The target is Giardia DNA-directed RNA polymerase II RPB6.

Target sequence: MNQKDTSRTASLVVETGKPTGRERPRPADVRRTPPYLTRYEQARVLGARAYQLSMGAATTLTSVEKGGHLDPLVLARRELDNGDIPIIIRRYLPDGTYEDWSVPELQVIN

Starting nanobody, numbered sequentially along the chain: QVQLVESGGGLVQAEGSLRLSCLVSGDISSLDVAGWYRQAPGKQREFVARIFSGDNTKYADSVRGRFTISKDNSKKTLYLQMGSLQPEDTAVYYCRLLYRTAYWGQGTQVTVSS

Co-folded model of the target and the binder:
């Protein structure tokens, strides 16, 4: 695969916070931020996922779950409700580390 | 382009053990969100176990303490070690990978006799 791929494959990582470029990963077993998807993160994830789907990414919904819908935001919402959005949230911390959380492992709070 | 192939199913007596394997082939870089599901006859497919980046895991309550999910990124293989099997664990077991979309295997039958 070409390392500089200009295809419409969207990044699997959605970043929150302001990186300095020197951040080090925090191992998943010592992560300390809450295991909840914040309202702000939820909006970012839904937008990013809807964009991916609009550009031709395959949905994680089954045919039954999709129910004939084509609206990318509707599909993204249903994927989120299933806990099946394949996106990583990167949370930058003041101590110079970052935490990667998969969206499926975060609890959605309405 | 991505294929998942389960193996390791079969017939086993109650209280026995099986280890399922799921070989992932194709253009992927990691097994970041992967899991196992199962479907018994006449029932809906249900979640069994998931493994995430950093090897943290989730399990369905019905299998917690008896089943262990693991992965080997270098071999692109997902595992499910099933212990203390009961007749209620009889089902077709599917592996699943979330990588830009959901990929499913074709399933492997596990039958637990009493």
């Amino acid at each position: 695969m070409n390392q500089k791929d200009t295809s419409r494959t969207a990044s699997l990582v959605v970043e929150t916070g302001k990186p300095t470029g020197r951040e080090r990963p925090r191992p998943a077993d010592v992560r300390r931020t809450p295991p909840y998807l914040t309202r702000y993160e939820q909006a970012r994830v839904l937008g990013a996922r809807a964009y991916q789907l609009s550009m031709g990414a395959a949905t994680t919904l089954t045919s039954v779950e999709k129910g004939g819908h084509l609206d990318p935001l509707v599909l993204a919402r249903r994927e989120l409700d299933n806990g099946d959005i394949p996106i990583i949230i990167r949370r930058y911390l003041p101590d110079g580390t970052y935490e990667d959380w998969s969206v499926p492992e975060l609890q959605v709070i309405n | 382009q991505v294929q998942l192939v389960e193996s390791g199913g079969g017939l086993v007596q109650a209280e026995g053990s099986l280890r399922l394997s799921c070989l992932v082939s194709g253009d992927i870089s990691s097994l970041d969100v992967a899991g196992w599901y199962r479907q018994a006859p006449g029932k809906q497919r249900e979640f069994v176990a998931r493994i995430f980046s950093g090897d943290n895991t989730k399990y369905a309550d019905s299998v917690r303490g008896r089943f262990t999910i693991s992965k080997d990124n270098s071999k692109k293989t997902l595992y499910l070690q099933m212990g203390s099997l009961q007749p209620e664990d009889t089902a077709v077991y599917y592996c699943r990978l979330l990588y830009r979309t959901a990929y499913w295997g074709q399933g492997t039958q596990v039958t637990v006799s009493s």

All structures and outcomes here come from computation, not experiment.

## Mutant 1

Grafting p.Leu98His/p.Arg100Tyr onto the starting design loosens its predicted grip. In the binder's CDR3, Leu98 lies against target Thr60, Asp84 and Pro86, and Arg100 against target Thr9. The mutant cannot be placed reliably, so contacts cannot explain the loss.

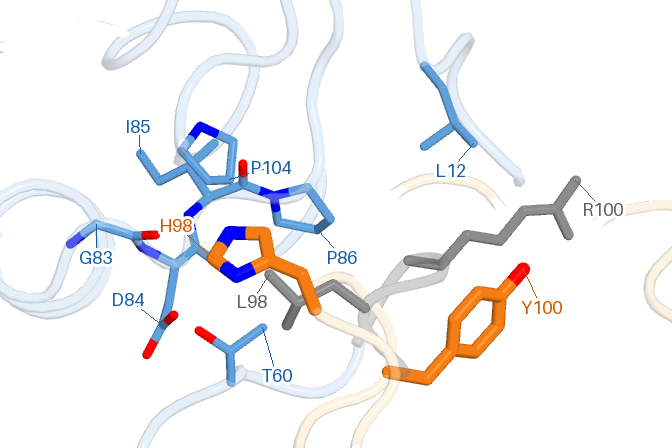
Old (gray) and new (orange) side chains of p.Leu98His/p.Arg100Tyr, overlaid on the earlier pose near target Thr60, Asp84 and Pro86 (blue). In every panel, a dashed line is a polar contact in that particular model; a bond that most other predictions lack is treated as absent in the text.

## Mutant 2

The sequence containing p.Ile28Val/p.Tyr99Ile/p.Arg100Gly is predicted to bind far more tightly than the start, and is carried forward. Binder positions 28 (CDR1) and 99 (CDR3) previously had no stable contacts. Now the Val28 backbone hydrogen-bonds to target Arg8, Ile99 rests against target Thr9 and Ala10, and Gly100 trades arginine's Thr9 contact for a backbone hydrogen bond to target Ser11. Binder Val2 and Asp27 also engage this loop. Smaller side chains may let it approach, though no single edit can take the credit.

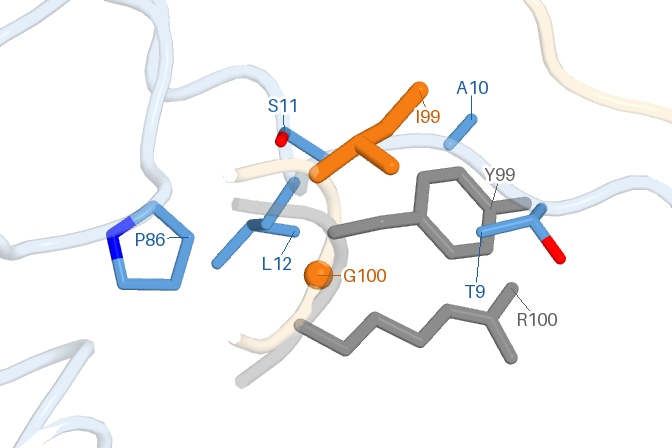
p.Tyr99Ile/p.Arg100Gly beside target Thr9, Ala10 and Ser11.

## Mutant 3

The way I see it, p.Ser53Leu is a predicted gain for binding, and it is kept. In CDR2, serine only grazes target Ala28, Arg31 and Glu105, whereas leucine settles against the target strand at Asp100 and Trp101, plausibly burying nonpolar surface. Binder Asp32 also gains a hydrogen bond to target Ser11.

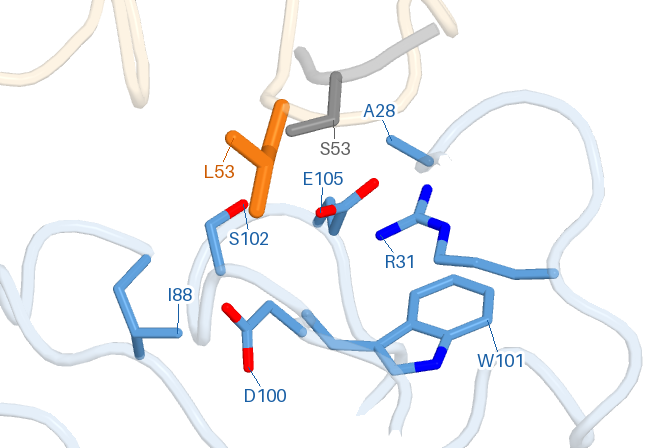
p.Ser53Leu near target Asp100 and Trp101.

## Mutant 4

The p.Leu53Asn/p.Arg96Asn mutant's affinity is estimated to be lower than that of the best design so far. Polar Asn53 gives up leucine's contacts with target Asp100 and Trp101, while neutral Asn96 in CDR3 forfeits a salt bridge to target Asp84. Either could account for the drop.

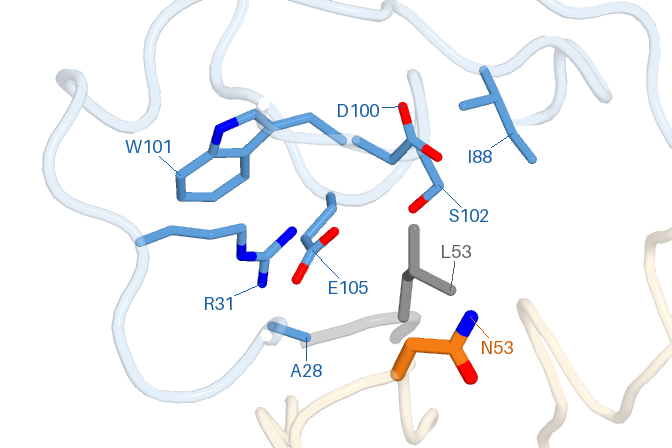
p.Leu53Asn near target Arg31, Asp100 and Trp101.

## Mutant 5

Grafting p.Asp27Asn onto the best design so far leaves its predicted grip about the same, and the edit is not kept. This CDR1 residue loses its salt bridge to target Arg8 but still leans on that arginine and pairs with the target's Thr9 backbone. The charge seems dispensable.

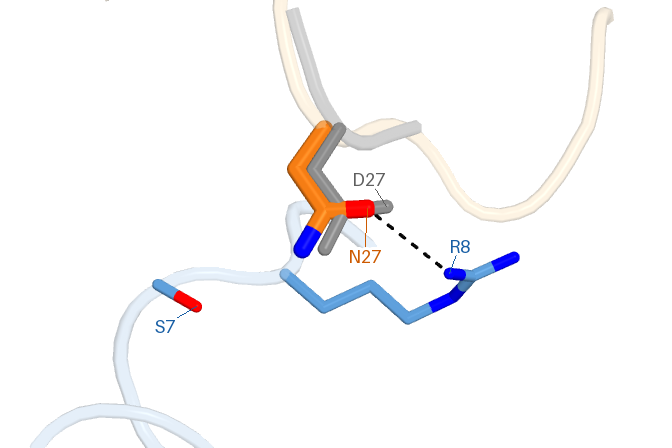
p.Asp27Asn beside target Ser7 and Arg8.

## Mutant 6

The sequence containing p.Leu53Phe is predicted to bind far more loosely. The ring leaves target Asp100 and Trp101 for a patch including Pro86, Ile88 and Pro104. The binder shifts, breaking the backbone bonds from its Asp27 and Ser29 to target Thr9. I suspect phenylalanine is too bulky for leucine's place.

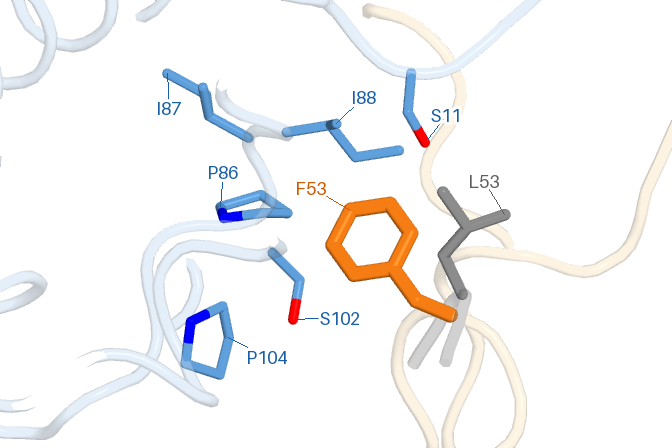
p.Leu53Phe near target Pro86, Ile88 and Pro104, with the old binder overlaid on the new pose.

## Mutant 7

I read p.Leu98Asn/p.Ile99Val as a large predicted loss. Val99 retains isoleucine's contacts with target Thr9 and Ala10. Asn98 still meets target Pro86 and hydrogen-bonds to the target's Asp84 backbone, but binder Arg50 loses its salt bridge to Asp84. The new bond apparently cannot repay that loss and the reduced nonpolar surface.

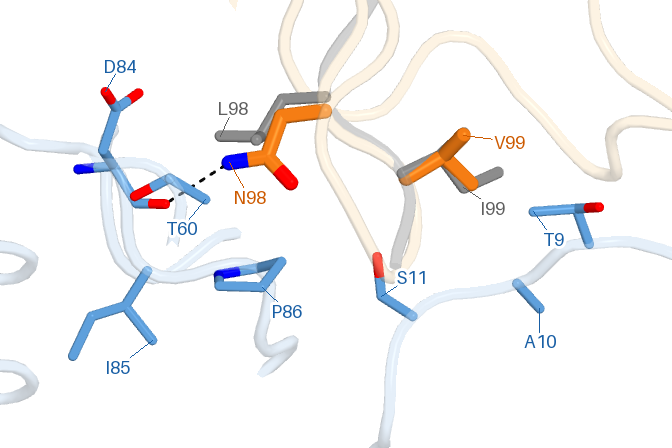
p.Leu98Asn/p.Ile99Val near target Thr9, Ala10, Asp84 and Pro86.

## Mutant 8

The p.Ser30Arg/p.Asp32Glu mutant's affinity is estimated to be higher than that of the best design so far, so both CDR1 edits are carried forward. Where serine had no lasting contact, Arg30 forms a salt bridge to target Asp100, despite the like charge of target Arg90 nearby. Glu32 keeps aspartate's hydrogen bond to target Ser11, adds one to its backbone and reaches target Ile88. Extra length probably helps at both positions.

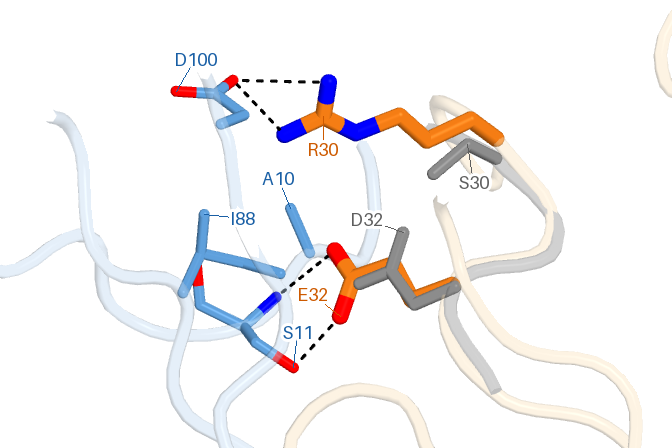
p.Ser30Arg/p.Asp32Glu near target Ser11, Ile88 and Asp100.

## Mutant 9

Adding p.Ser29Phe/p.Val33Leu/p.Arg50Lys to the best design so far loosens its predicted grip. In CDR1, Phe29 keeps the backbone bond to target Thr9 and adds contact with target Arg8, while Leu33, like valine, touches target Pro104. In CDR2, Lys50 preserves the salt bridge to target Asp84 but loses the hydrogen bond to the target's Gly83 backbone, suggesting that arginine offers more than charge.

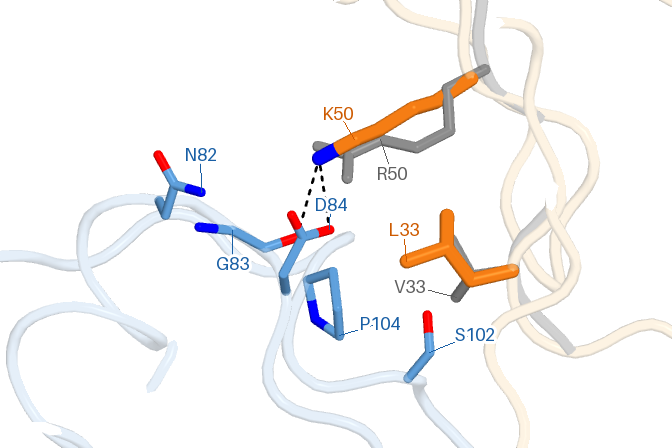
p.Val33Leu/p.Arg50Lys near target Gly83, Asp84 and Pro104.

## Mutant 10

The sequence containing p.Glu32Asp/p.Leu53Ser/p.Ile99Tyr is expected to bind far more loosely. All three restore starting residues. Asp32 lets go of target Ser11 and Ile88, and Ser53 of target Asp100 and Trp101. Tyr99 still meets target Thr9 and Ala10, but binder Asp27 and Val28 lose their backbone bonds to that loop.

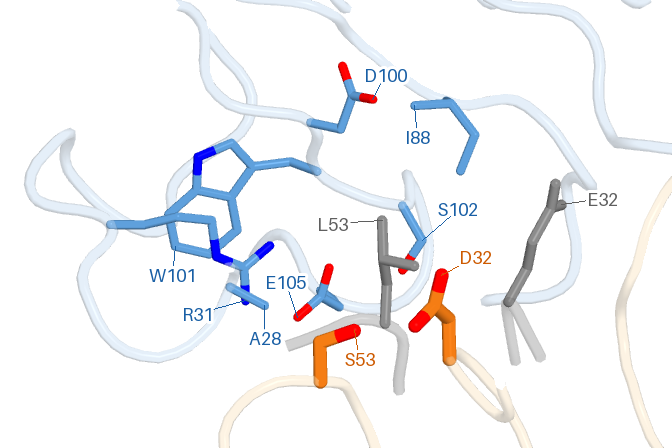
p.Glu32Asp/p.Leu53Ser near target Ile88, Asp100 and Trp101.

## Mutant 11

To my eye, p.Asp27Val/p.Thr101Met is a predicted non-event for binding, and is not kept. Val27 drops the salt bridge to target Arg8 but preserves the backbone bond to target Thr9, again suggesting that the charge matters little. In CDR3, methionine, like threonine, only brushes target Pro86.

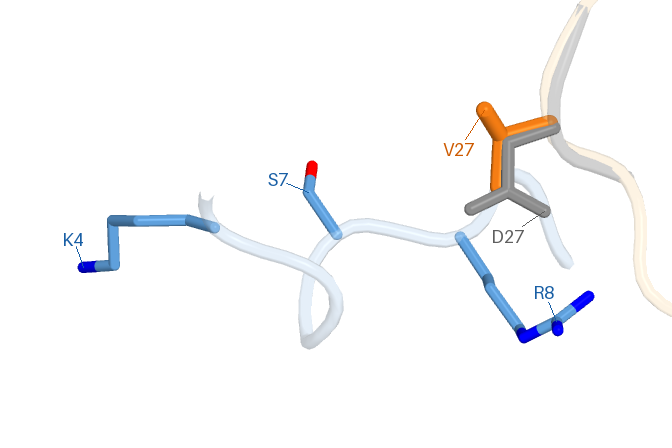
p.Asp27Val near target Lys4, Ser7 and Arg8.

## Mutant 12

The p.Phe52Tyr/p.Leu53Val/p.Tyr103Phe mutant's affinity is estimated to be far below that of the best design so far. Tyr52 keeps the CDR2 contacts with target Pro104 and Glu105, and Phe103 in CDR3 meets target Thr9 more fully. Shorter Val53, however, touches target Ser102 instead of Asp100 and Trp101, and binder Arg30 loses contact with target Asp100. Weaker cover of that strand is a plausible cause.

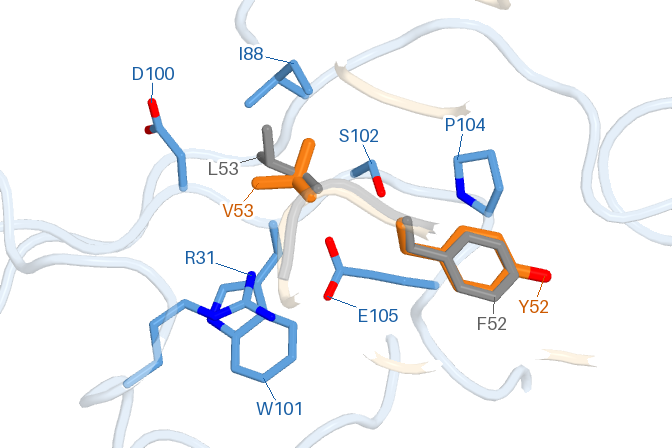
p.Phe52Tyr/p.Leu53Val near target Trp101, Ser102 and Pro104.

## Mutant 13

Grafting p.Asp27Tyr/p.Val33Arg onto the best design so far greatly loosens its predicted grip. Binder Asp27 normally engages target Arg8 and Thr9, and Val33 target Pro104. A long, charged residue may suit that proline poorly, but with no trustworthy placement of the mutant, this is conjecture.

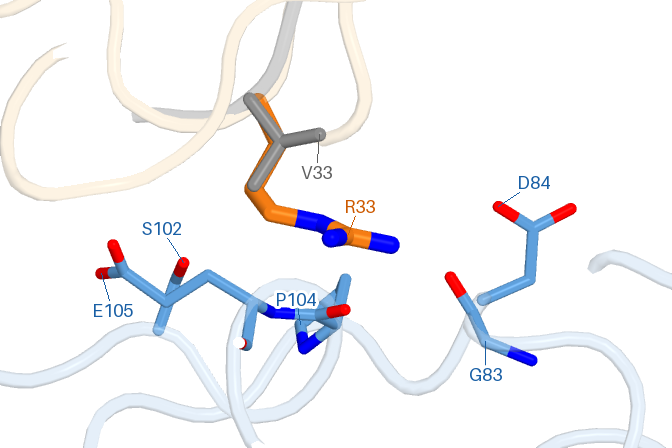
p.Val33Arg overlaid on the earlier pose near target Asp84 and Pro104.

## Mutant 14

The sequence containing p.Arg30His/p.Val33Phe/p.Arg50Asn is predicted to bind far more loosely. Phe33 still touches target Pro104, but His30 loses the salt bridge to target Asp100, and Asn50 the bonds to target Gly83 and Asp84. Both replacements probably lack the reach and charge these acidic sites favor.

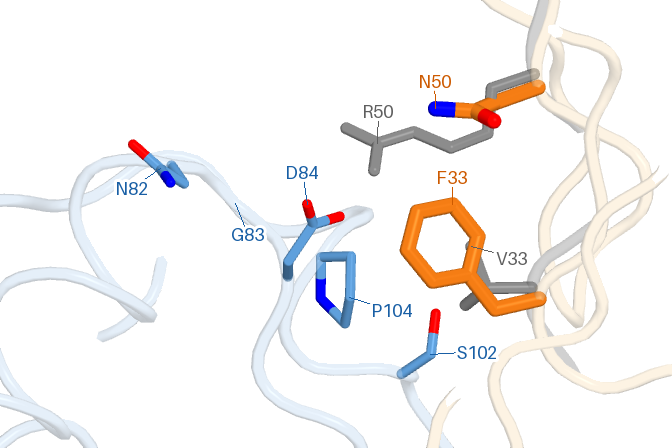
p.Val33Phe/p.Arg50Asn near target Gly83, Asp84 and Pro104.

## Mutant 15

The way I see it, p.Asp27His/p.Arg30His/p.Gly54Arg is a large predicted loss. His27 trades the salt bridge to target Arg8 for another bond to target Thr9, and His30 again abandons target Asp100. In CDR2, Arg54 exchanges glycine's backbone bond to target Glu105 for contacts with target Ala28, Arg31 and Glu105. Repulsion from Arg31 may offset those additions.

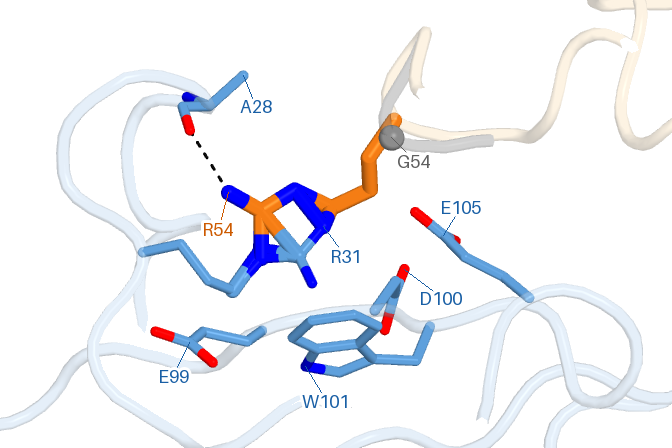
p.Gly54Arg near target Ala28, Arg31 and Glu105.

## Mutant 16

The p.Val33Leu/p.Phe52Val/p.Leu53Ser mutant's affinity is estimated to be far lower than that of the best design so far. The original side chains together cover target Asp100, Trp101, Pro104 and Glu105. Shrinking two may strip away too much surface, but the modelled complex is too uncertain to tell.

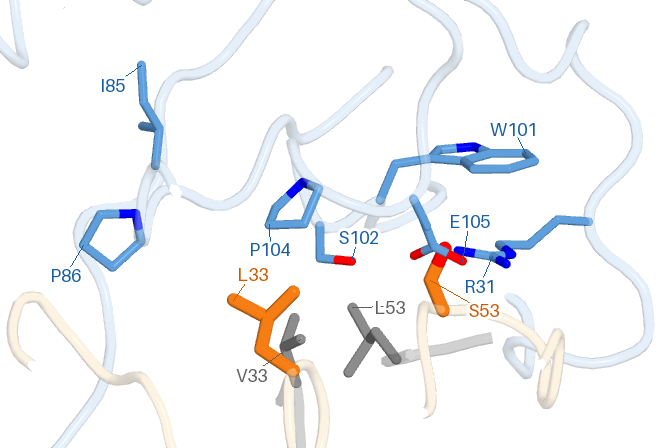
p.Val33Leu/p.Leu53Ser overlaid on the earlier pose near target Trp101 and Pro104.

## Mutant 17

Putting p.Asp27Asn/p.Leu53Phe/p.Leu98Tyr into the best design so far greatly loosens its predicted grip. The binder docks differently: Asn27 leaves target Arg8 and Thr9, Phe53 lies against target Pro35 and Trp101, and Tyr98 moves from target Asp84 and Pro86 to Ser102, Pro104 and Glu105. Since p.Leu53Phe alone shifted the binder earlier, it is a likely contributor.

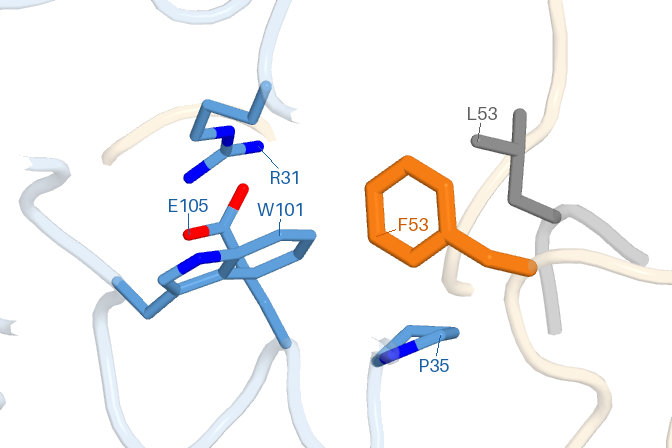
p.Leu53Phe near target Pro35 and Trp101, with the old binder overlaid on the new pose.

## What the target favors

The best design overall is mutant 8, carrying p.Ile28Val/p.Ser30Arg/p.Asp32Glu/p.Ser53Leu/p.Tyr99Ile/p.Arg100Gly. Its interface is modelled confidently, and its predicted binding is far better than the start's.

Final sequence: QVQLVESGGGLVQAEGSLRLSCLVSGDVSRLEVAGWYRQAPGKQREFVARIFLGDNTKYADSVRGRFTISKDNSKKTLYLQMGSLQPEDTAVYYCRLLIGTAYWGQGTQVTVSS

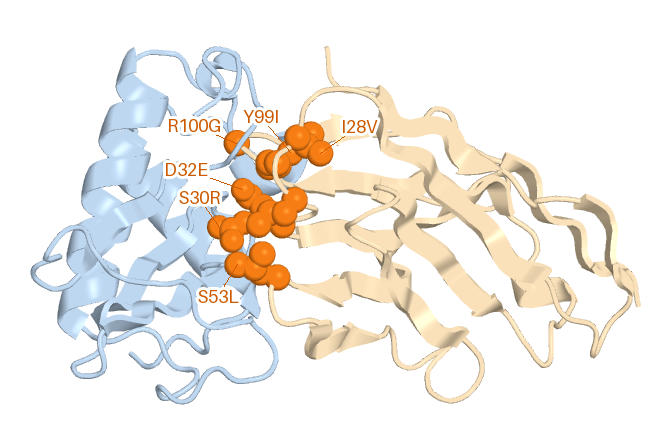
The final complex, with the target pale blue, the binder pale orange and side chains changed from the start as orange spheres.

The predictions favor a binder that holds the target's Arg8–Ser11 loop through backbone bonds from positions 27–29 and Gly100, supported by Ile99 and the long Glu32. Position 27 can do without its charge. They also favor binder arginines at 50 and 96 for target Asp84, and at 30 for target Asp100.

Nonpolar contacts complete the binder's interface: Leu98 on target Pro86, Val33 and Phe52 on target Pro104, and Leu53 on target Asp100 and Trp101. Position 53 gives the clearest evidence, since leucine alone beats both serine and phenylalanine. The predictions argue against small, polar or aromatic residues there and, less firmly because the edits came in groups, against replacing the interface arginines or Leu98, enlarging Val33, or placing positive charge at 54 beside target Arg31.